The binder covered a patch of helices and loops on a flavodoxin-like fold domain-containing protein from Coriobacteriales. One side of the patch was acidic, while the other offered a helix face rich in small residues, next to loops carrying aromatic rings. The binder was an antibody Fv, with its heavy chain (HC) and light chain (LC) each numbered sequentially. All structures and binding effects here are computed estimates that experiments would have to confirm.

Target sequence: MPGKAVASAAVIHLAPPKGTPMSTLIVYCHPYEQSFCHAMLDALCERYDREGTPYQVIDLHADGFDPVLSRDELAVYGEGTALDPLVTRYQGLIAGADRLVFIFPIWWNDMPAMLKGWLDKVLLQGFSWEPTGAGLKGTLTYITSAEVYTASSNPTEFLREQTGDAIQRMFIEGTLWQLGIPAGTWENFGSMDVSTEEERTAFLRRLAGKDE

Starting design: VH: EVKLHQSGAELVNPGASVKISCKAPGYTPTSSLYEWVKQRPGHGLEWIGEILTGNGDTNYNEKFKDKATFTADTSSNTAYMQLSSLTSDDSAVYYCAKTNFRYWGQGTTVTVSS VL: DIELTQSPSSMYASLGERVTITCKASQDEMMLVNWFQQKPGKSPKTLIYHIRKLADGVPSRFSGSGSGQDYSLIISSLEFEDMGIYYCLQYTEKPYTFGGGTKLELK

Folding the sequences together gives this model.
Amino acid sequence: MPGKAVASAAVIHLAPPKGTPMSTLIVYCHPYEQSFCHAMLDALCERYDREGTPYQVIDLHADGFDPVLSRDELAVYGEGTALDPLVTRYQGLIAGADRLVFIFPIWWNDMPAMLKGWLDKVLLQGFSWEPTGAGLKGTLTYITSAEVYTASSNPTEFLREQTGDAIQRMFIEGTLWQLGIPAGTWENFGSMDVSTEEERTAFLRRLAGKDE
Amino acid sequence: EVKLHQSGAELVNPGASVKISCKAPGYTPTSSLYEWVKQRPGHGLEWIGEILTGNGDTNYNEKFKDKATFTADTSSNTAYMQLSSLTSDDSAVYYCAKTNFRYWGQGTTVTVSS
Amino acid sequence: DIELTQSPSSMYASLGERVTITCKASQDEMMLVNWFQQKPGKSPKTLIYHIRKLADGVPSRFSGSGSGQDYSLIISSLEFEDMGIYYCLQYTEKPYTFGGGTKLELK
Repeated sequence: MPGKAVASAAVIHLAPPKGTPMSTLIVYCHPYEQSFCHAMLDALCERYDREGTPYQVIDLHADGFDPVLSRDELAVYGEGTALDPLVTRYQGLIAGADRLVFIFPIWWNDMPAMLKGWLDKVLLQGFSWEPTGAGLKGTLTYITSAEVYTASSNPTEFLREQTGDAIQRMFIEGTLWQLGIPAGTWENFGSMDVSTEEERTAFLRRLAGKDE
Repeated sequence: EVKLHQSGAELVNPGASVKISCKAPGYTPTSSLYEWVKQRPGHGLEWIGEILTGNGDTNYNEKFKDKATFTADTSSNTAYMQLSSLTSDDSAVYYCAKTNFRYWGQGTTVTVSS
Repeated sequence: DIELTQSPSSMYASLGERVTITCKASQDEMMLVNWFQQKPGKSPKTLIYHIRKLADGVPSRFSGSGSGQDYSLIISSLEFEDMGIYYCLQYTEKPYTFGGGTKLELK
């Protein structure tokens, strides 16, 4: 005889379990497979594979992502409606992640246009934030950390001290923080044009968790 | 609570057509993406398709492409679904929804007499 | 097409009981999922959207979770007004598809 579907009342203060195992979502933005950004992606994936850390990769260039917010998209923007099927797929990946990783080159002191367009089109009302009476409330609070890895021709200290520290101040402390993601870090491999193979290899080994 | 308003129930003969309207109350936005859904008695819900009212662009579930035709009135931001060549299988409640299926219409019952 | 399989198809539960309804996708693909409640003769009412976000006016006893193929709706402490049929929907891959429903009845 099948029993009743009766269970003891659960303690309401216990957080509900997350669904499928927690995942790291990597957002990778570079057009070339032979780039240092791609080498950084490879190093992190190697580490995650070795550690058994579940992860997913968004490769914006390989997906052919269109970064331009179109006229039709703007017309439904206030409803938080996505018209681009890649956007809804990316939102699904974000919704399944508890940790974000961004990998991109520094172009003109900031992220590439394609990644900025990803922010513009993906981080919609109802998905990543809700209006409040005086402002907004970020809703990506289940994402507990973000890590940003970049490469630049300029030295890192030039980016921090002379050109406004845009990744740290605007992206991490601004945008990600507004979305409810408070624990961001930024590592940049600067001075690429004058770097040695030893310097690049050491940086990649550290990302891969091989640096003792 | 936002509810979408749909046109009223229809009792129709086999082979006829019916046109159902859907509109949000209050302010008329420039464009909306309206979703259409079918529910037959004792059956679940089936997505029929969608229309973007600002430009008339549509996406249809292949199952319904020869049954349903979407149109829109851009100035009133009203979506329409026409069902053609009606049979008893088309007797159902039809819903509209919008804003990622967060808001639903009250439903329009279509009954095809035998 | 992504098929969504809801479990259970029906159940009886007591007031105050913790209820879990599951929705399993036929493909291992990250999706956006909504949960709806439908009372007899009424239109669907959205409880949860974007997997875990509580819709306006919905009591905090409702929650959602999941990723990949596995999604859940949870009612932490069942109330009399929670009787009805519950549906999941994925709206990431067209055609959008609904689960078959879960009828929840008071014991």

At the start, the HC faced the target's Asp72 and Glu79. The LC lay along the target helix from Thr88 to Ala95 and reached over to Phe127 and Glu130. Below, binder residues are marked HC or LC, and unmarked residues in the contact descriptions belong to the target.

## Round 1: LC Tyr91

Between the starting design and a variant mutating LC tyrosine 91 to serine, the better predicted binder was the variant, which became the current lead. This CDR-L3 tyrosine had only grazed the target's Thr88, and serine made no lasting contact. LC His50, however, gained a hydrogen bond to the Gly126 backbone. Removing the bulky ring may have let neighboring loops settle.

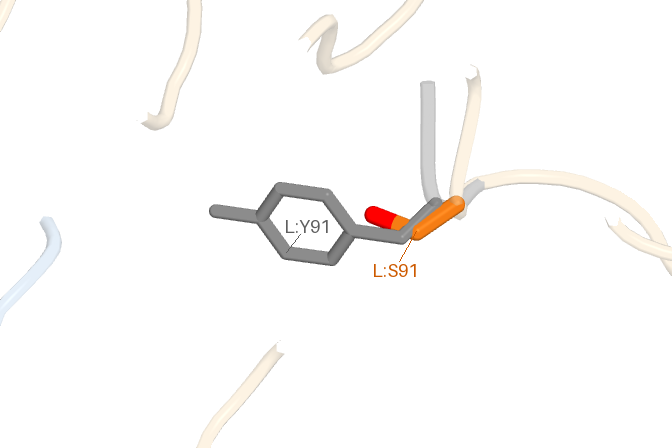
LC tyrosine 91 to serine, with the old side chain gray and the new one orange; target residues, blue in these close-ups, are too distant to appear here. Dashes in these pictures mark polar contacts in a single prediction; the text follows the consensus of the predictions, so the two can differ.

## Round 2: HC Arg102

The HC arginine 102 to histidine variant was dropped, with weaker predicted binding. The CDR-H3 arginine had skimmed the target's Gly126 and Glu130, whereas histidine held no contact and the binder shifted. A long, positive side chain plausibly suits the acidic Glu130 better than a shorter, mostly neutral one.

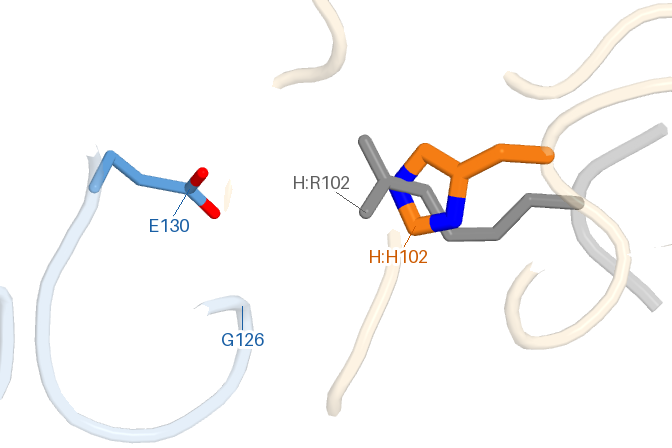
HC arginine 102 to histidine, with target Gly126 and Glu130.

## Round 3: HC Pro29

If tested, HC proline 29 to tyrosine would be expected to come out level with the current lead, so it was left behind. The CDR-H1 proline had brushed the target's Glu79, and the larger tyrosine found no stable partner. LC Met30 also lost touch with Gly92, at no evident cost.

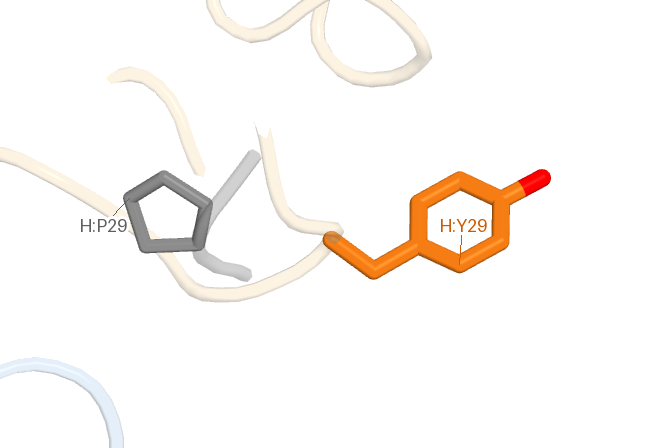
HC proline 29 to tyrosine, with the old binder laid onto the new pose and no target residue near enough to draw.

## Round 4: LC Thr92

LC threonine 92 to serine was flagged as probably neutral for predicted affinity and was not kept. In CDR-L3, threonine had rested against the target's Thr88, while the serine hydrogen-bonded to it through the backbone. LC Glu29 gained contact with Arg89 and Leu93 as LC Met30 left Gly92. These exchanges apparently balanced out.

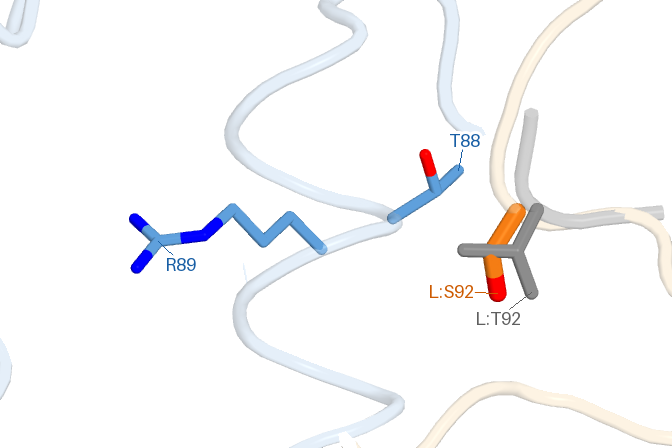
LC threonine 92 to serine, with target Thr88 and Arg89.

## Round 5: LC Met30

With LC methionine 30 mutated to leucine, predicted binding went down, and the current lead stayed. This CDR-L1 methionine had lain across the target's Gly92 and Gly96, whereas leucine touched Leu93 and Gly96. Glycines leave a shallow hollow on a helix, which a flexible, unbranched side chain may fit more closely.

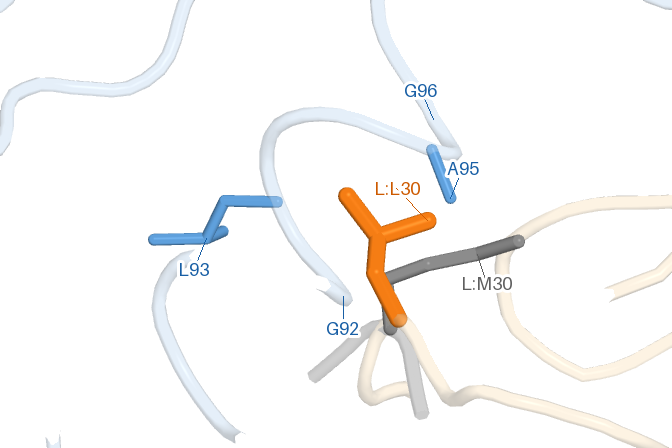
LC methionine 30 to leucine, with target Gly92, Leu93, Ala95 and Gly96.

## Round 6: LC Thr92

Checked computationally, LC threonine 92 to leucine looked like a wash and was set aside. Leucine kept threonine's contact with the target's Thr88 and extended to Arg89, while LC Leu32 picked up Phe127. The added contact brought no predicted benefit, perhaps because this polar stretch of helix offers leucine little to bury.

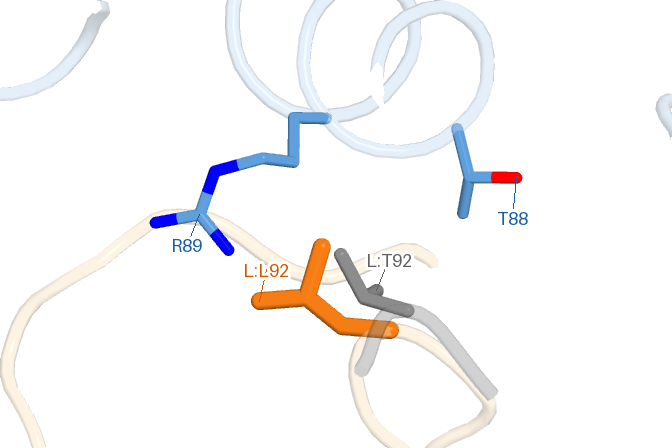
LC threonine 92 to leucine, beside target Thr88 and Arg89.

## Round 7: LC Tyr49

Of the current lead and the LC tyrosine 49 to phenylalanine variant, neither was the better predicted binder, so the lead stood. This framework tyrosine had leaned on the target's Gly126 and hydrogen-bonded to Glu130. Phenylalanine, lacking the hydroxyl, touched both only lightly. The hydrogen bond therefore seemed dispensable, as exposed ones often are when water can substitute.

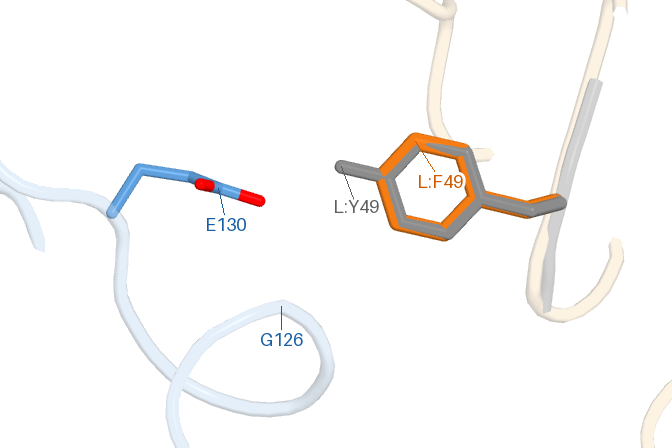
LC tyrosine 49 to phenylalanine, with target Gly126 and Glu130.

## Round 8: LC Ile51

The LC isoleucine 51 to proline variant was predicted to bind less well and was discarded. Proline actually sat more firmly against the target's Ala95 than isoleucine had. Elsewhere, LC Leu32 gained Phe127 and LC Met30 lost Gly92. These contacts do not explain the decline, though proline may have strained CDR-L2 or removed supporting bulk.

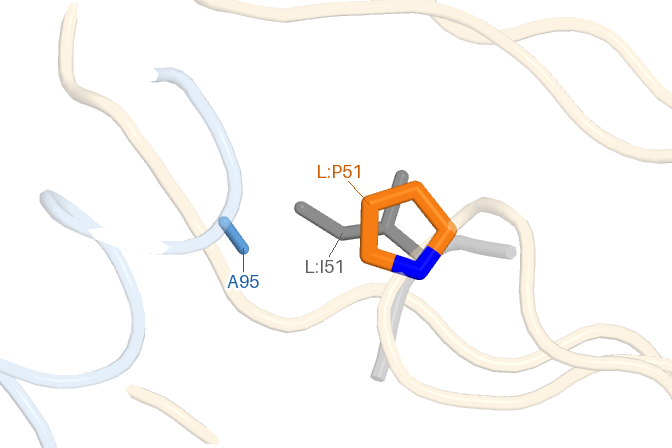
LC isoleucine 51 to proline, with target Ala95.

## Round 9: HC Thr99

In a test, HC threonine 99 to isoleucine should finish ahead of the current lead, according to the prediction, and it was carried forward. Both residues pressed against the target's Glu79 from CDR-H3. The binder shifted, with LC Glu29 reaching Leu93 and LC Met30 leaving Gly92. Isoleucine keeps threonine's branched shape but is nonpolar, which may suit the carbon stem of the glutamate.

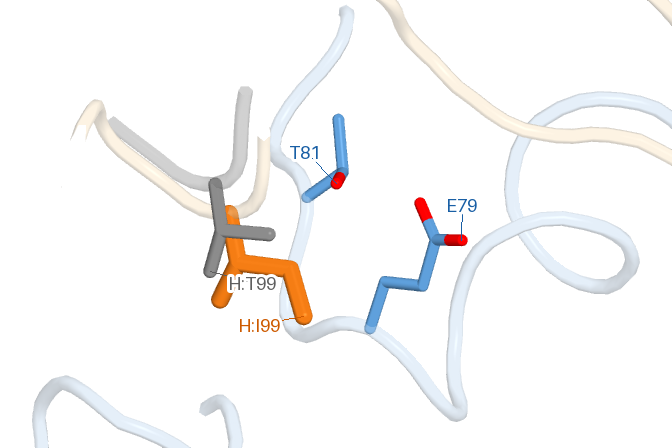
HC threonine 99 to isoleucine, with target Glu79 and Thr81.

## Round 10: LC Lys94

The prediction flagged LC lysine 94 to alanine as unlikely to change affinity, and it was not adopted. Neither residue at this CDR-L3 position held on to the target. As the pose moved, LC Lys53 gained a hydrogen bond to the Gly126 backbone and stopped resting on Thr139. The charge at LC position 94 appeared unnecessary.

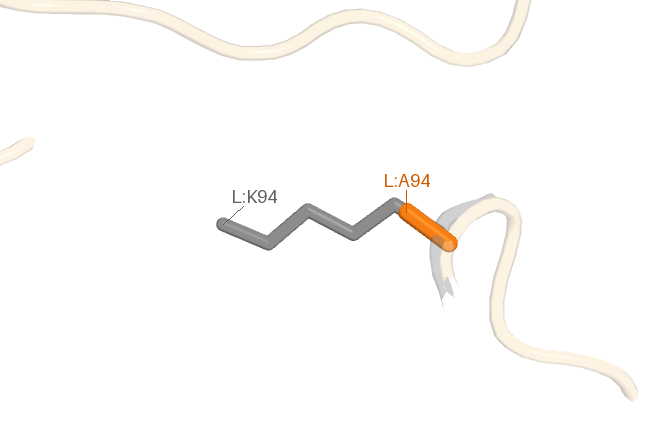
LC lysine 94 to alanine, with no target residue close enough to show.

## Round 11: HC Ser32

HC serine 32 to glycine left predicted binding flat and the current lead in place. The CDR-H1 serine had hydrogen-bonded to the target's Glu79, while glycine merely brushed Val76 and Glu79. The binder moved, and HC Thr30 lost Ala75. LC Arg52 gained a salt bridge to Asp98 and a hydrogen bond to the Ala97 backbone, which may have compensated.

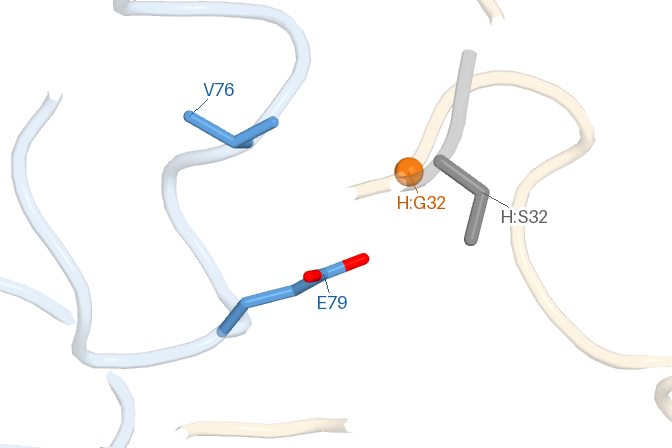
HC serine 32 to glycine, with target Val76 and Glu79.

## Round 12: LC Met30

On computational inspection, LC methionine 30 to valine looked like a downgrade and was rejected. Methionine had covered the target's Gly96, but valine met Gly92 and Leu93 instead. In the shifted pose, LC Arg52 again engaged Ala97 and Asp98, while LC Glu29 lost Leu93. As with leucine, a shorter, branched side chain seemed a poorer match for this helix face.

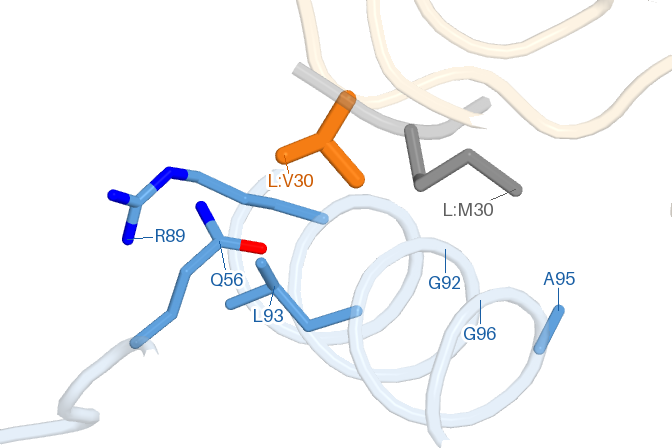
LC methionine 30 to valine, with target residues including Gly92, Leu93 and Gly96.

## Round 13: HC Ser32

Between the current lead and HC serine 32 to lysine, the prediction favored neither, and serine stayed. In place of serine's hydrogen bond to the target's Glu79, lysine used its backbone to bond with Glu79 and the Ala75 backbone, forming no salt bridge. The pose shifted, and HC Thr30 traded Ala75 for backbone hydrogen bonds with Tyr77 and Gly78. HC Leu33 and HC Leu52 lost Thr81 and Leu83, respectively, perhaps cancelling those gains.

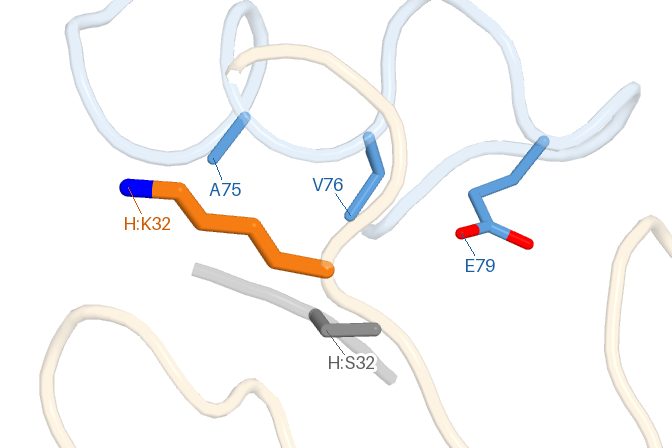
HC serine 32 to lysine, with target Ala75, Val76 and Glu79.

## Round 14: LC Met31

The LC methionine 31 to threonine variant was dropped, with far weaker predicted binding. Methionine had only grazed the target's Gly92, and threonine made no lasting contact. The binder shifted, and although LC Thr92 gained Arg89, LC Glu29 lost Leu93 and LC Met30 lost Gly96. With both neighbors dislodged, the methionine's likely role was to hold CDR-L1 in shape.

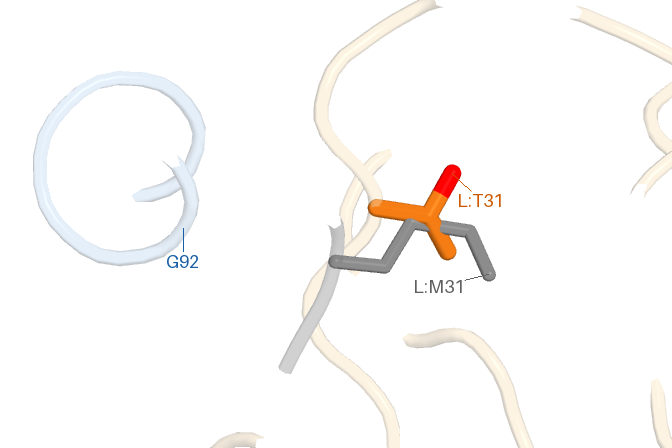
LC methionine 31 to threonine, with target Gly92.

## Round 15: LC Thr92

If tested, LC threonine 92 to glycine would be expected to beat the current lead, and it took over that role. Threonine had sat against the target's Thr88, whereas glycine hardly reached it and the pose shifted. The contacts alone do not explain the gain. Since serine and leucine had changed little in an earlier lead, glycine's backbone freedom may have been what helped.

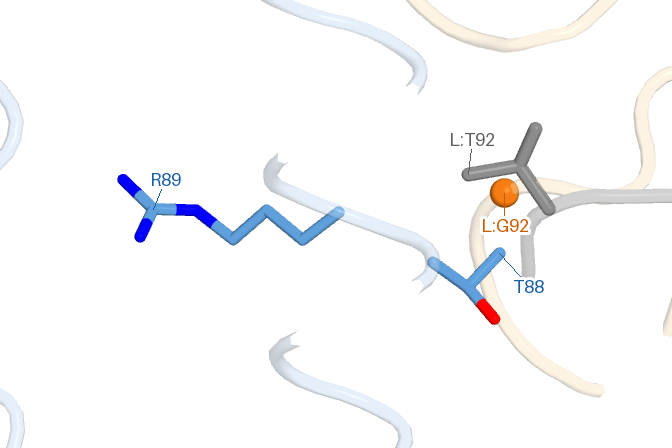
LC threonine 92 to glycine, with target Thr88 and Arg89.

## Round 16: LC Ile51

LC isoleucine 51 to alanine was flagged for a large predicted affinity loss and was not kept. Isoleucine had been nestled against the target's Ala95, which alanine no longer held. LC Glu29 also came away from Arg89 and Leu93. Together with the proline result, this suggested that isoleucine's bulk helped seat the light-chain loops on the helix.

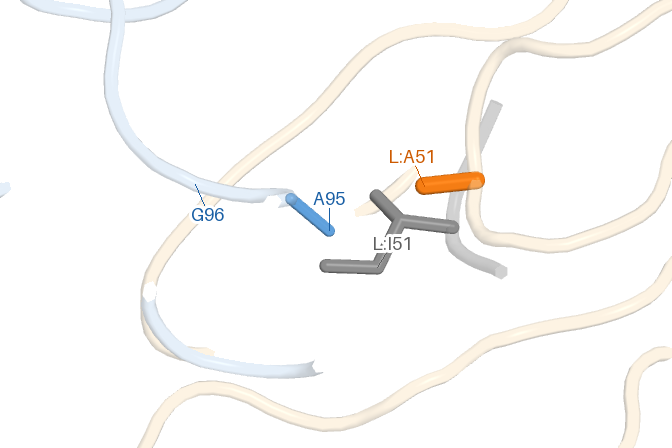
LC isoleucine 51 to alanine, with target Ala95 and Gly96.

## Round 17: LC Tyr49

LC tyrosine 49 to serine sent predicted binding down, leaving the current lead unchanged. Serine lost tyrosine's hydrogen bond to the target's Glu130 and only skimmed Gly126. The binder shifted: LC Met30 moved from Gly96 to Leu93, and LC Glu29 lost Arg89 and Leu93, despite new contacts for HC Ile99 and LC Leu32. Because phenylalanine had been tolerated, the ring probably mattered more than the hydroxyl.

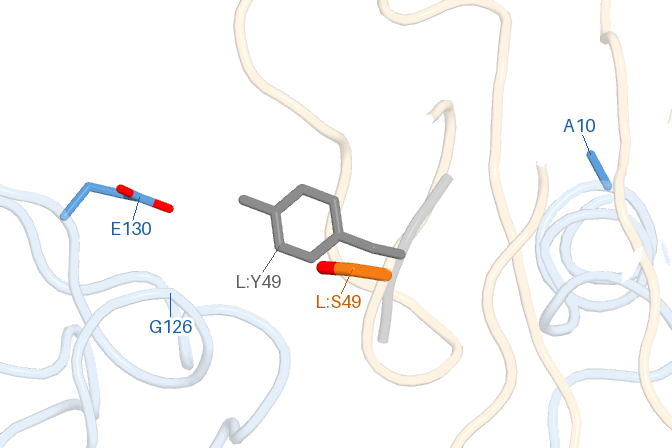
LC tyrosine 49 to serine, with target Ala10, Gly126 and Glu130.

## The final design

The best design came from round 15 and combined LC tyrosine 91 to serine, HC threonine 99 to isoleucine and LC threonine 92 to glycine. It was predicted to bind far better than the start, with a confidently modelled interface.

Final design: VH: EVKLHQSGAELVNPGASVKISCKAPGYTPTSSLYEWVKQRPGHGLEWIGEILTGNGDTNYNEKFKDKATFTADTSSNTAYMQLSSLTSDDSAVYYCAKINFRYWGQGTTVTVSS VL: DIELTQSPSSMYASLGERVTITCKASQDEMMLVNWFQQKPGKSPKTLIYHIRKLADGVPSRFSGSGSGQDYSLIISSLEFEDMGIYYCLQSGEKPYTFGGGTKLELK

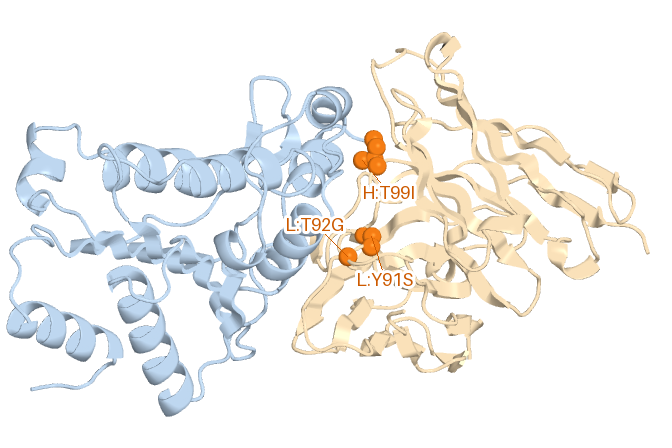
The whole final complex, with the target pale blue, the binder pale orange and the side chains that differ from the start as orange spheres.

## What this target wants

On the target's central helix, the predictions favored nonpolar side chains of particular shapes: flexible LC Met30 over Gly96 and bulky LC Ile51 at Ala95, with LC Met31 probably supporting its loop. Near Thr88 they favored small residues, serine at LC 91 and glycine at LC 92.

Around the target's acidic residues, they favored isoleucine at HC 99 near Glu79, an aromatic ring at LC 49, and HC Arg102, which formed a salt bridge with Glu130 in the final model. Other modelled anchors were never mutated, so their individual worth is unknown. These included salt bridges from HC Lys98 to Glu79 and LC Glu29 to Arg89, and hydrogen bonds from LC His50, Arg52 and Lys53 to the target backbone.

HC 29, HC 32 and LC 94 tolerated the changes tried. The predictions argued against leucine or valine at LC 30, proline at LC 51, serine at LC 49 and histidine at HC 102, and most strongly against threonine at LC 31 and alanine at LC 51.